Side-chain changes in a minibinder to a Bacteroidota NAD-binding protein

The starting design is a 76-residue minibinder that lays its third strand against an exposed strand of an NAD-binding protein from Bacteroidota. The preceding loop and the binder's second helix cover the neighbouring surface. All structures and effects on binding described here are computed, and none has been measured in a laboratory.

Target: MKYLIIGLGNFGKTLAEELIDKGHEVIGVDNNEHIVDNIKDRISLAYILDATERSSLKALPLDEIDCAIVAIGQSMDSSLRTVAALKELSVKRIYARALDETHQSILGAMNIEKIFIPECYAARIFAEKFSSDIKRR

Starting design: MSEELLKKAAEYAKKYNYEIELEPRKDKKGKKKIFATFTNLSGFGEEKGSPNFKKAYVPFDSAEEIFDYMKKLFNR

The two are predicted to dock like this:
Amino acid sequence: MKYLIIGLGNFGKTLAEELIDKGHEVIGVDNNEHIVDNIKDRISLAYILDATERSSLKALPLDEIDCAIVAIGQSMDSSLRTVAALKELSVKRIYARALDETHQSILGAMNIEKIFIPECYAARIFAEKFSSDIKRR
Amino acid sequence: MSEELLKKAAEYAKKYNYEIELEPRKDKKGKKKIFATFTNLSGFGEEKGSPNFKKAYVPFDSAEEIFDYMKKLFNR
Repeated sequence: MKYLIIGLGNFGKTLAEELIDKGHEVIGVDNNEHIVDNIKDRISLAYILDATERSSLKALPLDEIDCAIVAIGQSMDSSLRTVAALKELSVKRIYARALDETHQSILGAMNIEKIFIPECYAARIFAEKFSSDIKRR
Repeated sequence: MSEELLKKAAEYAKKYNYEIELEPRKDKKGKKKIFATFTNLSGFGEEKGSPNFKKAYVPFDSAEEIFDYMKKLFNR
């Protein structure tokens, strides 16, 4: 499958690398040149652009992707603007990272198919793991 | 031949205010590829609204693919 990952911070970068390792194609996007330069050789295509700008997103091969993943982790404003721009460009399948429950609620109102808070997901996994490891008689 | 096609690709990109740099090298599987870096030169006398990214790193299997990509990119 072809994935577009917008935001290549710790979560987005790791997700991109894992999807590549599973044999998928990944288009990676971030506005920070150093972040993109660091990962460009490990993903399929890489772009330095401002994803909150519709004109910038038009440069991407949006008709060829199976899924867009908005993995922006430091700005709810940037995340929402990016999602709105992707919807305006008729991207069919958008998944989004949320920073908190309010962000998740807003994304839900925008009919985003899947919304996730990575920190909550990881904490649930760790809680199960800690309970299993500590529980020994 | 392929050098001529690469020169024409650079001239085409420059027409839309983009510079292209080409790096032949092998990918993870040892396959020979052409790694293209497209740099947006906006602000250097360009009048057209072109796609608005700062840079793109795009691998190609051949020089012809570079041209196909640019046609798609600039002829939206």

The binder's strand, from Lys54 to Pro59, forms backbone hydrogen bonds with target Ala46 and Ile48. On one face, its side chains meet target Ile48 and the helix bearing Glu33, Val36 and Lys40. On the other, strand, loop and helix gather around target Leu45, Tyr47, Leu49 and Ala59. Each mutant is compared with the parent sequence, meaning the best design so far, and every change is in the binder.

Phe53Ala shortens a loop residue that rests on target Tyr47, Leu49 and Ala59. After this change, the binder likely binds far more loosely. No reliable complex emerges, presumably because a methyl group cannot cover this hydrophobic patch.

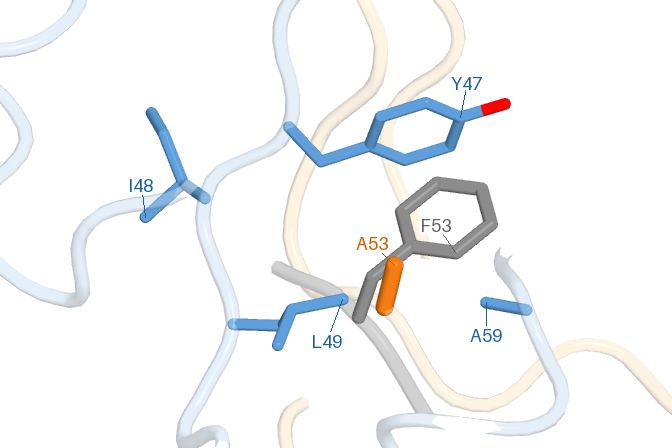
Phe53Ala near target Tyr47, Leu49 and Ala59, with the old side chain gray, the new one orange and target residues blue. These views use one predicted model apiece and draw its polar contacts as dashes; the text counts only contacts that most of the models share.

Lys55Trp/Ala56Met/Val58Tyr enlarges three strand residues. Lys55 pairs with target Glu33 and lies against Ile48, while Ala56 touches target Tyr47 and Val58 touches Leu45. The effect is a steep fall in predicted affinity, with no dependable placement. Crowding may obstruct strand pairing, though the changes cannot be judged separately.

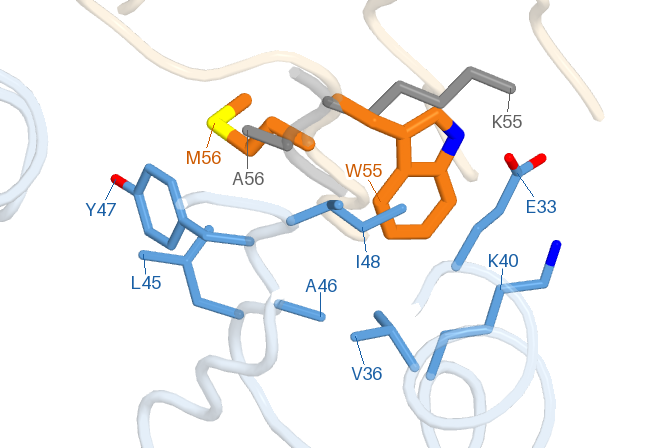
Lys55Trp and Ala56Met near target Glu33, Tyr47 and Ile48.

Phe53Ile puts a branched aliphatic group in place of the ring over target Tyr47, Leu49 and Ala59. Applied to the parent sequence, it favors predicted binding and is carried forward. Ile53 keeps Tyr47 and Leu49 but releases Ala59. The contacts alone do not explain the gain, though a compact hydrophobe may fit more comfortably.

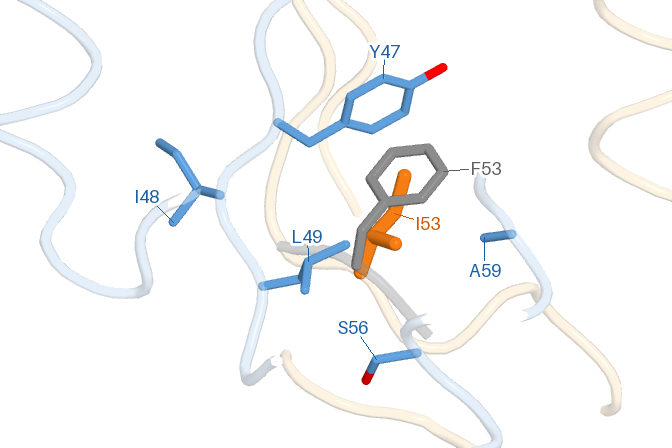
Phe53Ile near target Tyr47, Leu49 and Ala59.

Ile53Arg brings a charge to the same position, against target Tyr47 and Leu49. With it, the binder is expected to hold the target far less firmly. Its placement becomes uncertain, plausibly because burying a charge on a nonpolar patch is costly.

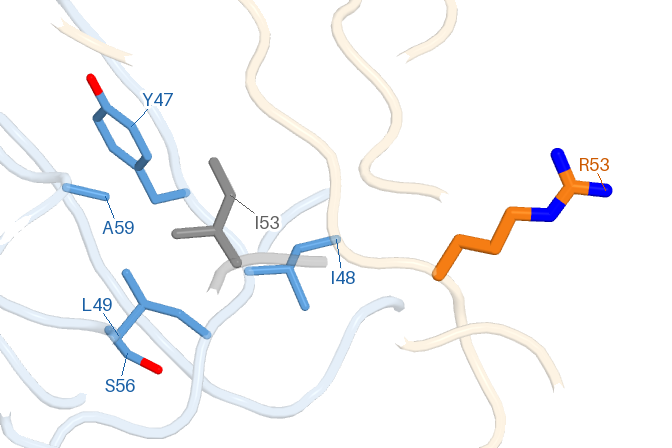
Ile53Arg, overlaid on the parent's pose, near target Tyr47 and Leu49.

Glu46Asp/Tyr57Ala/Val58Lys alters a loop acid near target Glu53, the valine on target Leu45, and Tyr57, which spans target Val36, Lys40, Ala46 and Ile48 and hydrogen-bonds to Asp37. After these changes, binding is likely much weaker, and no credible complex forms. Losing the broad ring and placing a charge beside Leu45 could both contribute.

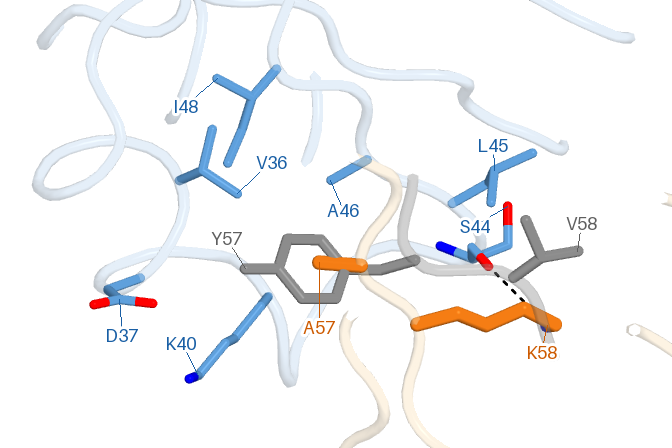
Tyr57Ala and Val58Lys near target Val36, Lys40, Leu45 and Ile48.

Ile53Pro replaces the side chain on target Tyr47 and Leu49 with a ring tied to the backbone. This sharply lowers predicted affinity and leaves the binder's position unresolved. Proline is nonpolar, but it probably reaches too little of the patch and may distort the loop.

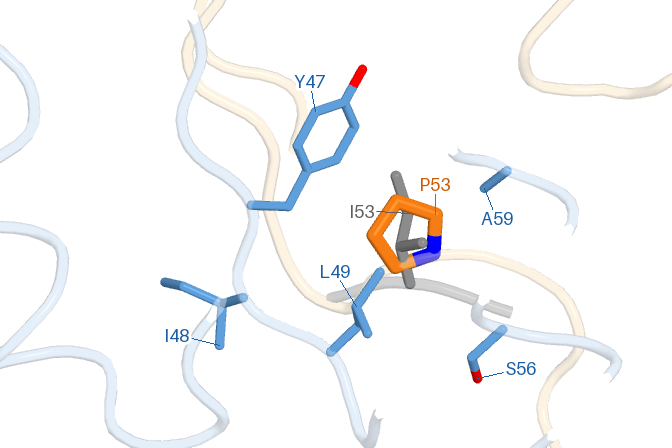
Ile53Pro near target Tyr47, Leu49 and Ala59.

Glu46Lys/Leu73Ala/Arg76Glu reverses two charges and trims a helix residue. Binder Glu46 sits near target Glu53, Leu73 grazes target Ala59, and Arg76 rests against that same alanine. Applied to the parent sequence, the set disfavors modelled binding. None of the new residues keeps a steady contact, although Ile53 reaches target Ala59 and Lys72 pairs with target Asp63. Any relief of charge repulsion seems outweighed by lost packing at the binder's C-terminal end.

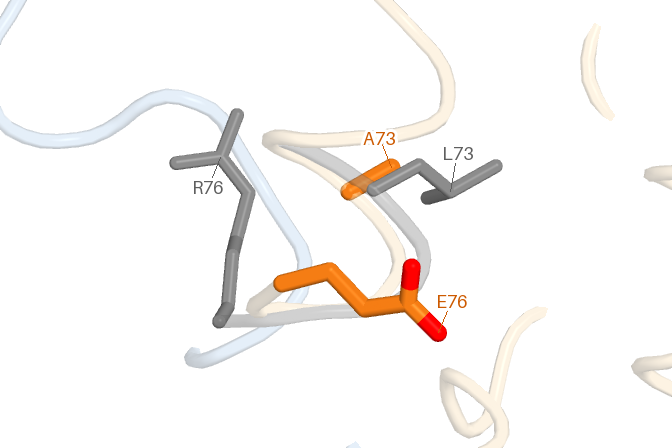
Arg76Glu and Leu73Ala, with the parent overlaid on the new pose and no target residue near enough to draw.

Ala56Leu enlarges the small strand residue facing target Tyr47. With it, the binder is predicted to grip much less firmly. Leu56 still meets only Tyr47. Binder Asn52 and Ile53 gain packing on target Ser56 and Ala59, respectively, but Lys72 loses its salt bridge to target Glu64. The added bulk may disturb how the helix sits.

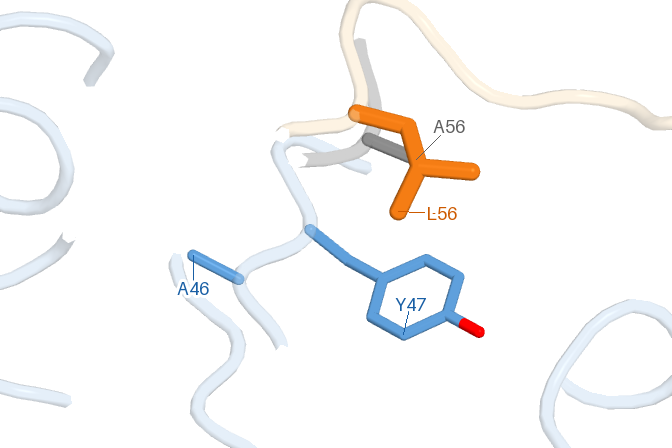
Ala56Leu near target Ala46 and Tyr47.

Tyr69Met/Lys72Leu/Leu73Ala rewrites the helix face, where Tyr69 hydrogen-bonds to target Tyr47, Lys72 pairs with Glu64 and Leu73 brushes Ala59. After these changes, the binder likely binds far more loosely. No trustworthy arrangement appears, suggesting that the helix provides needed support, without showing which residue matters most.

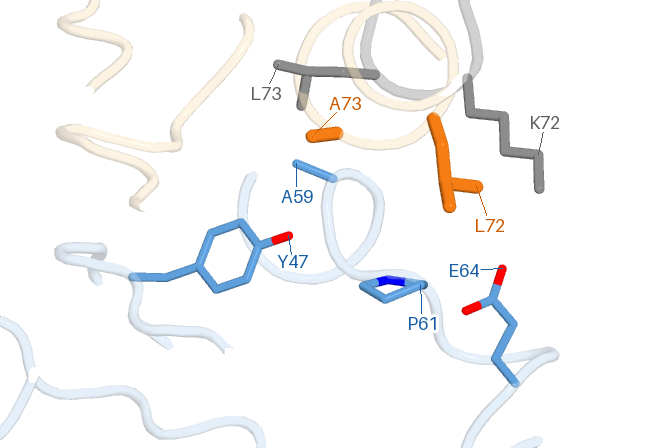
Lys72Leu and Leu73Ala, overlaid on the parent's pose, near target Tyr47, Ala59 and Glu64.

Lys55Ile changes the strand lysine that forms a salt bridge with target Glu33 and meets Ile48 through both side chain and backbone. Predicted affinity drops steeply, and the binder finds no settled position. Isoleucine suits strands, so the likelier problem is the loss of a long, positive side chain beside the acid.

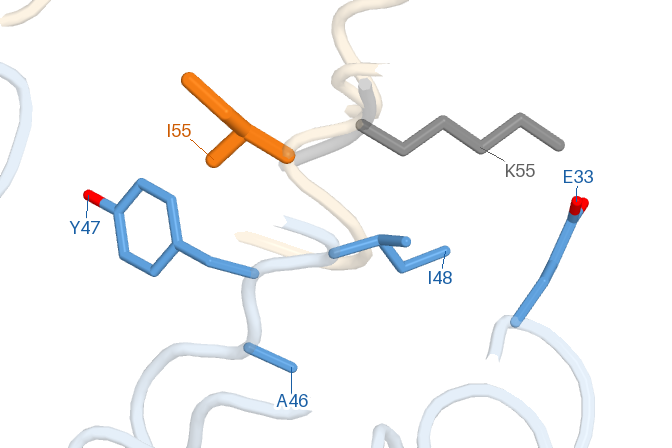
Lys55Ile, overlaid on the parent's pose, near target Glu33 and Ile48.

Asn52Leu/Tyr57Val/Pro59Thr alters the asparagine hydrogen-bonded to target Ser55 and Ser56, the tyrosine against the target's helix, and the proline on target Ser44. Together they strongly disfavor predicted binding. The binder shifts, Leu52 makes only glancing contact, and Val57 retains just its backbone bond to target Ala46. Ile53 trades target Leu49 for Ala59, and Lys54 parts from target Glu33. Thr59 gains a backbone bond to target Ser44, apparently too little to offset these losses.

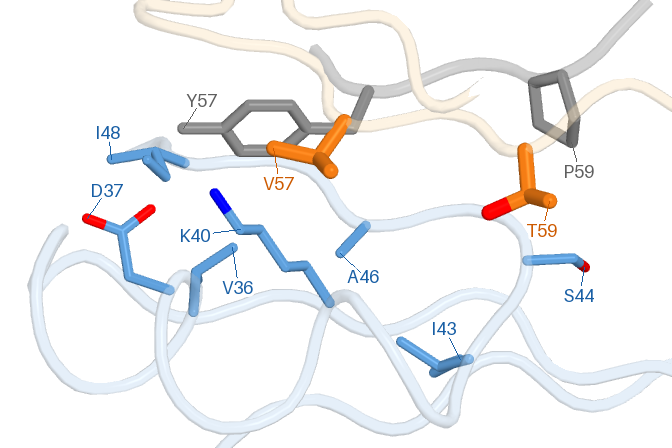
Tyr57Val and Pro59Thr near target Val36, Lys40, Ser44 and Ala46.

Pro59Gln changes only the proline resting on target Ser44 at the strand's end. With it, the binder is expected to hold the target more firmly, and it joins the parent sequence. Unlike proline, glutamine has a backbone NH, and strand pairing now extends to Ser44. Its side chain hydrogen-bonds to the backbone of target Lys40, Asp41 and Ile43, probably satisfying carbonyls exposed where the target's helix ends. Binder Phe35 also gains contact with target Asp41.

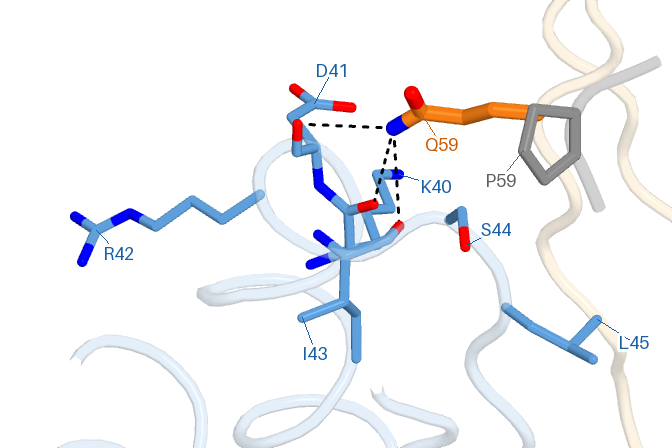
Pro59Gln near target Lys40, Asp41, Ile43 and Ser44.

Lys54Arg keeps the charge of a strand residue that pairs with target Glu33 and lies on Ile48. After this change, the binder likely binds about as before, and Lys54 is retained. Arg54 preserves the packing and backbone bond with Ile48 but loses the salt bridge, which may be dispensable while Lys55 still engages Glu33.

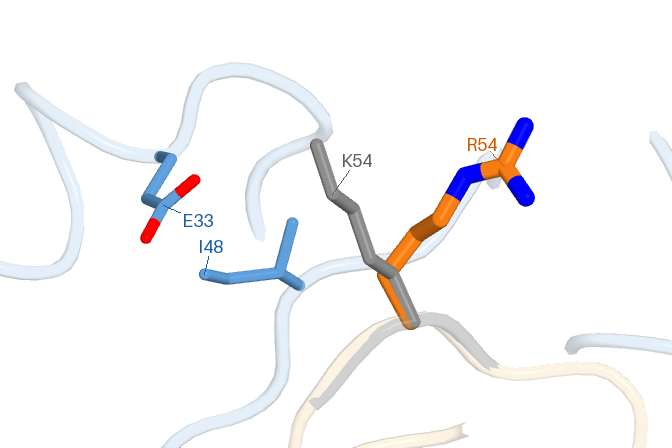
Lys54Arg near target Glu33 and Ile48.

Asn52His/Tyr57Arg/Tyr69Phe changes the loop's link to target Ser55 and Ser56, the ring over target Val36, Lys40 and Ile48, and the tyrosine that now touches target Leu45 as well as bonding to Tyr47. The combination lowers predicted affinity. His52 keeps only a backbone bond to Ser56, and Phe69 only the Leu45 contact. Arg57 forms salt bridges with target Glu33 and Asp37, but gives up the ring's packing and approaches the like-charged Lys40. The new charge pairs seem not to repay the combined losses.

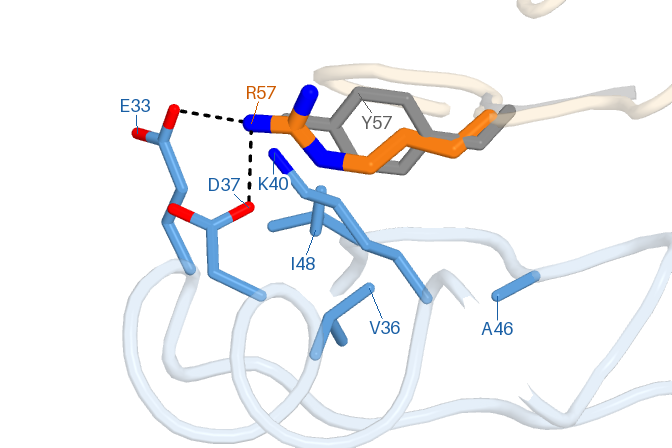
Tyr57Arg near target Glu33, Asp37 and Lys40.

Ala56Leu again enlarges the alanine on target Tyr47, now in a parent containing Gln59. It disfavors modelled binding. Leu56 reaches both target Leu45 and Tyr47, yet Ile53 slips from target Leu49 to Ala59 and Arg76 leaves target Leu60. As before, the leucine appears to unsettle its neighbours.

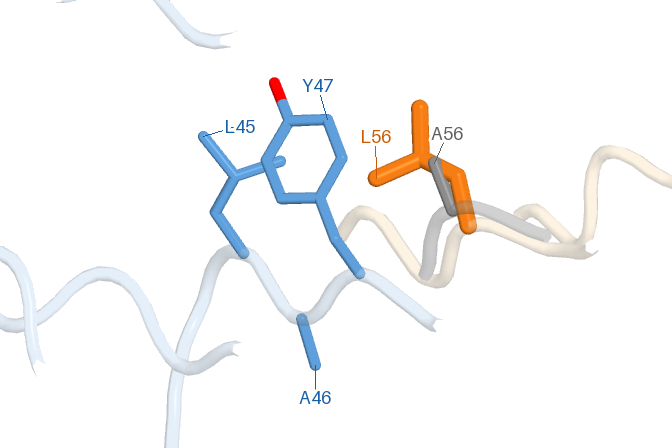
Ala56Leu near target Leu45, Ala46 and Tyr47.

Ala56Leu/Tyr69Phe/Leu73Phe combines that strand change beside target Tyr47 with changes to Tyr69, on target Leu45 and Tyr47, and Leu73, at the edge of target Ala59. With all three, the binder is predicted to hold the target more firmly, and all are kept. Leu56 touches Leu45 and Tyr47, Phe69 stays on Leu45 without the hydrogen bond, and Phe73 lies against Tyr47. Since Leu56 alone is unfavorable in this parent, the helix changes make the difference, perhaps by completing a hydrophobic cluster around it. Their separate contributions are unknown.

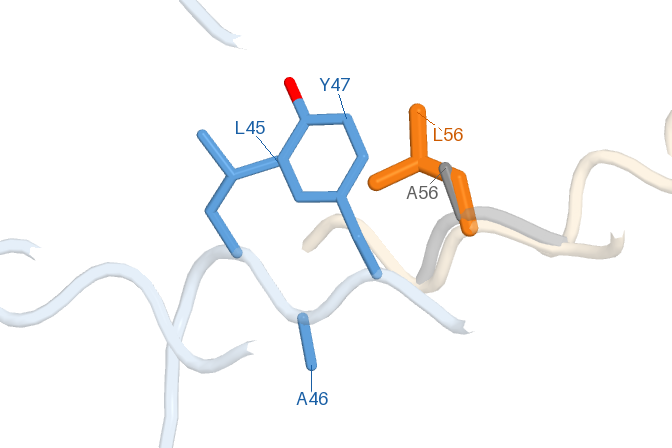
Ala56Leu in the triple mutant, near target Leu45 and Tyr47.

The best design overall is therefore Phe53Ile/Ala56Leu/Pro59Gln/Tyr69Phe/Leu73Phe, with a confidently modelled interface and far better predicted binding than the start.

Final design: MSEELLKKAAEYAKKYNYEIELEPRKDKKGKKKIFATFTNLSGFGEEKGSPNIKKLYVQFDSAEEIFDFMKKFFNR

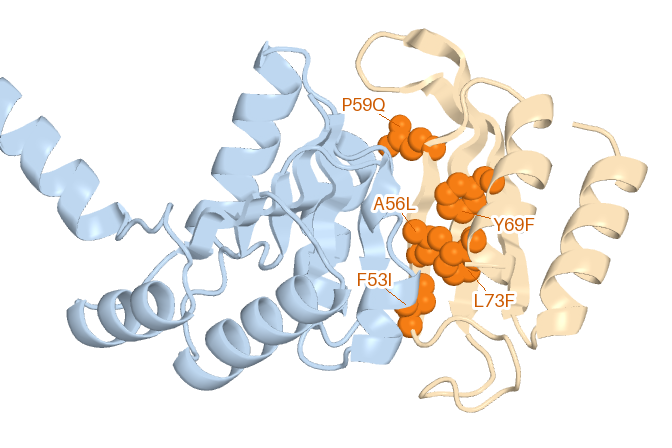
The final complex, with the target pale blue, the binder pale orange and side chains that differ from the start as orange spheres.

For this target, the predictions favor a binder strand paired with target Ser44, Ala46 and Ile48. On the face formed by target Leu45, Tyr47 and Leu49, they favor hydrophobic side chains that fit together: isoleucine at binder position 53, valine at 58, and leucine at 56 when accompanied by phenylalanines at 69 and 73. On the other face, they favor lysine at 55 beside target Glu33 and glutamine at 59 against the backbone at the end of the target's helix, while 54 accepts lysine or arginine. The best designs also retain Tyr57 across target Val36, Lys40 and Ile48, Asn52 at the target's serines and Lys72 near target Glu64, although these were changed only in combination. The predictions argue against a tiny, charged or proline residue at 53, a hydrophobic replacement for Lys55, and leucine at 56 without matching changes in the helix.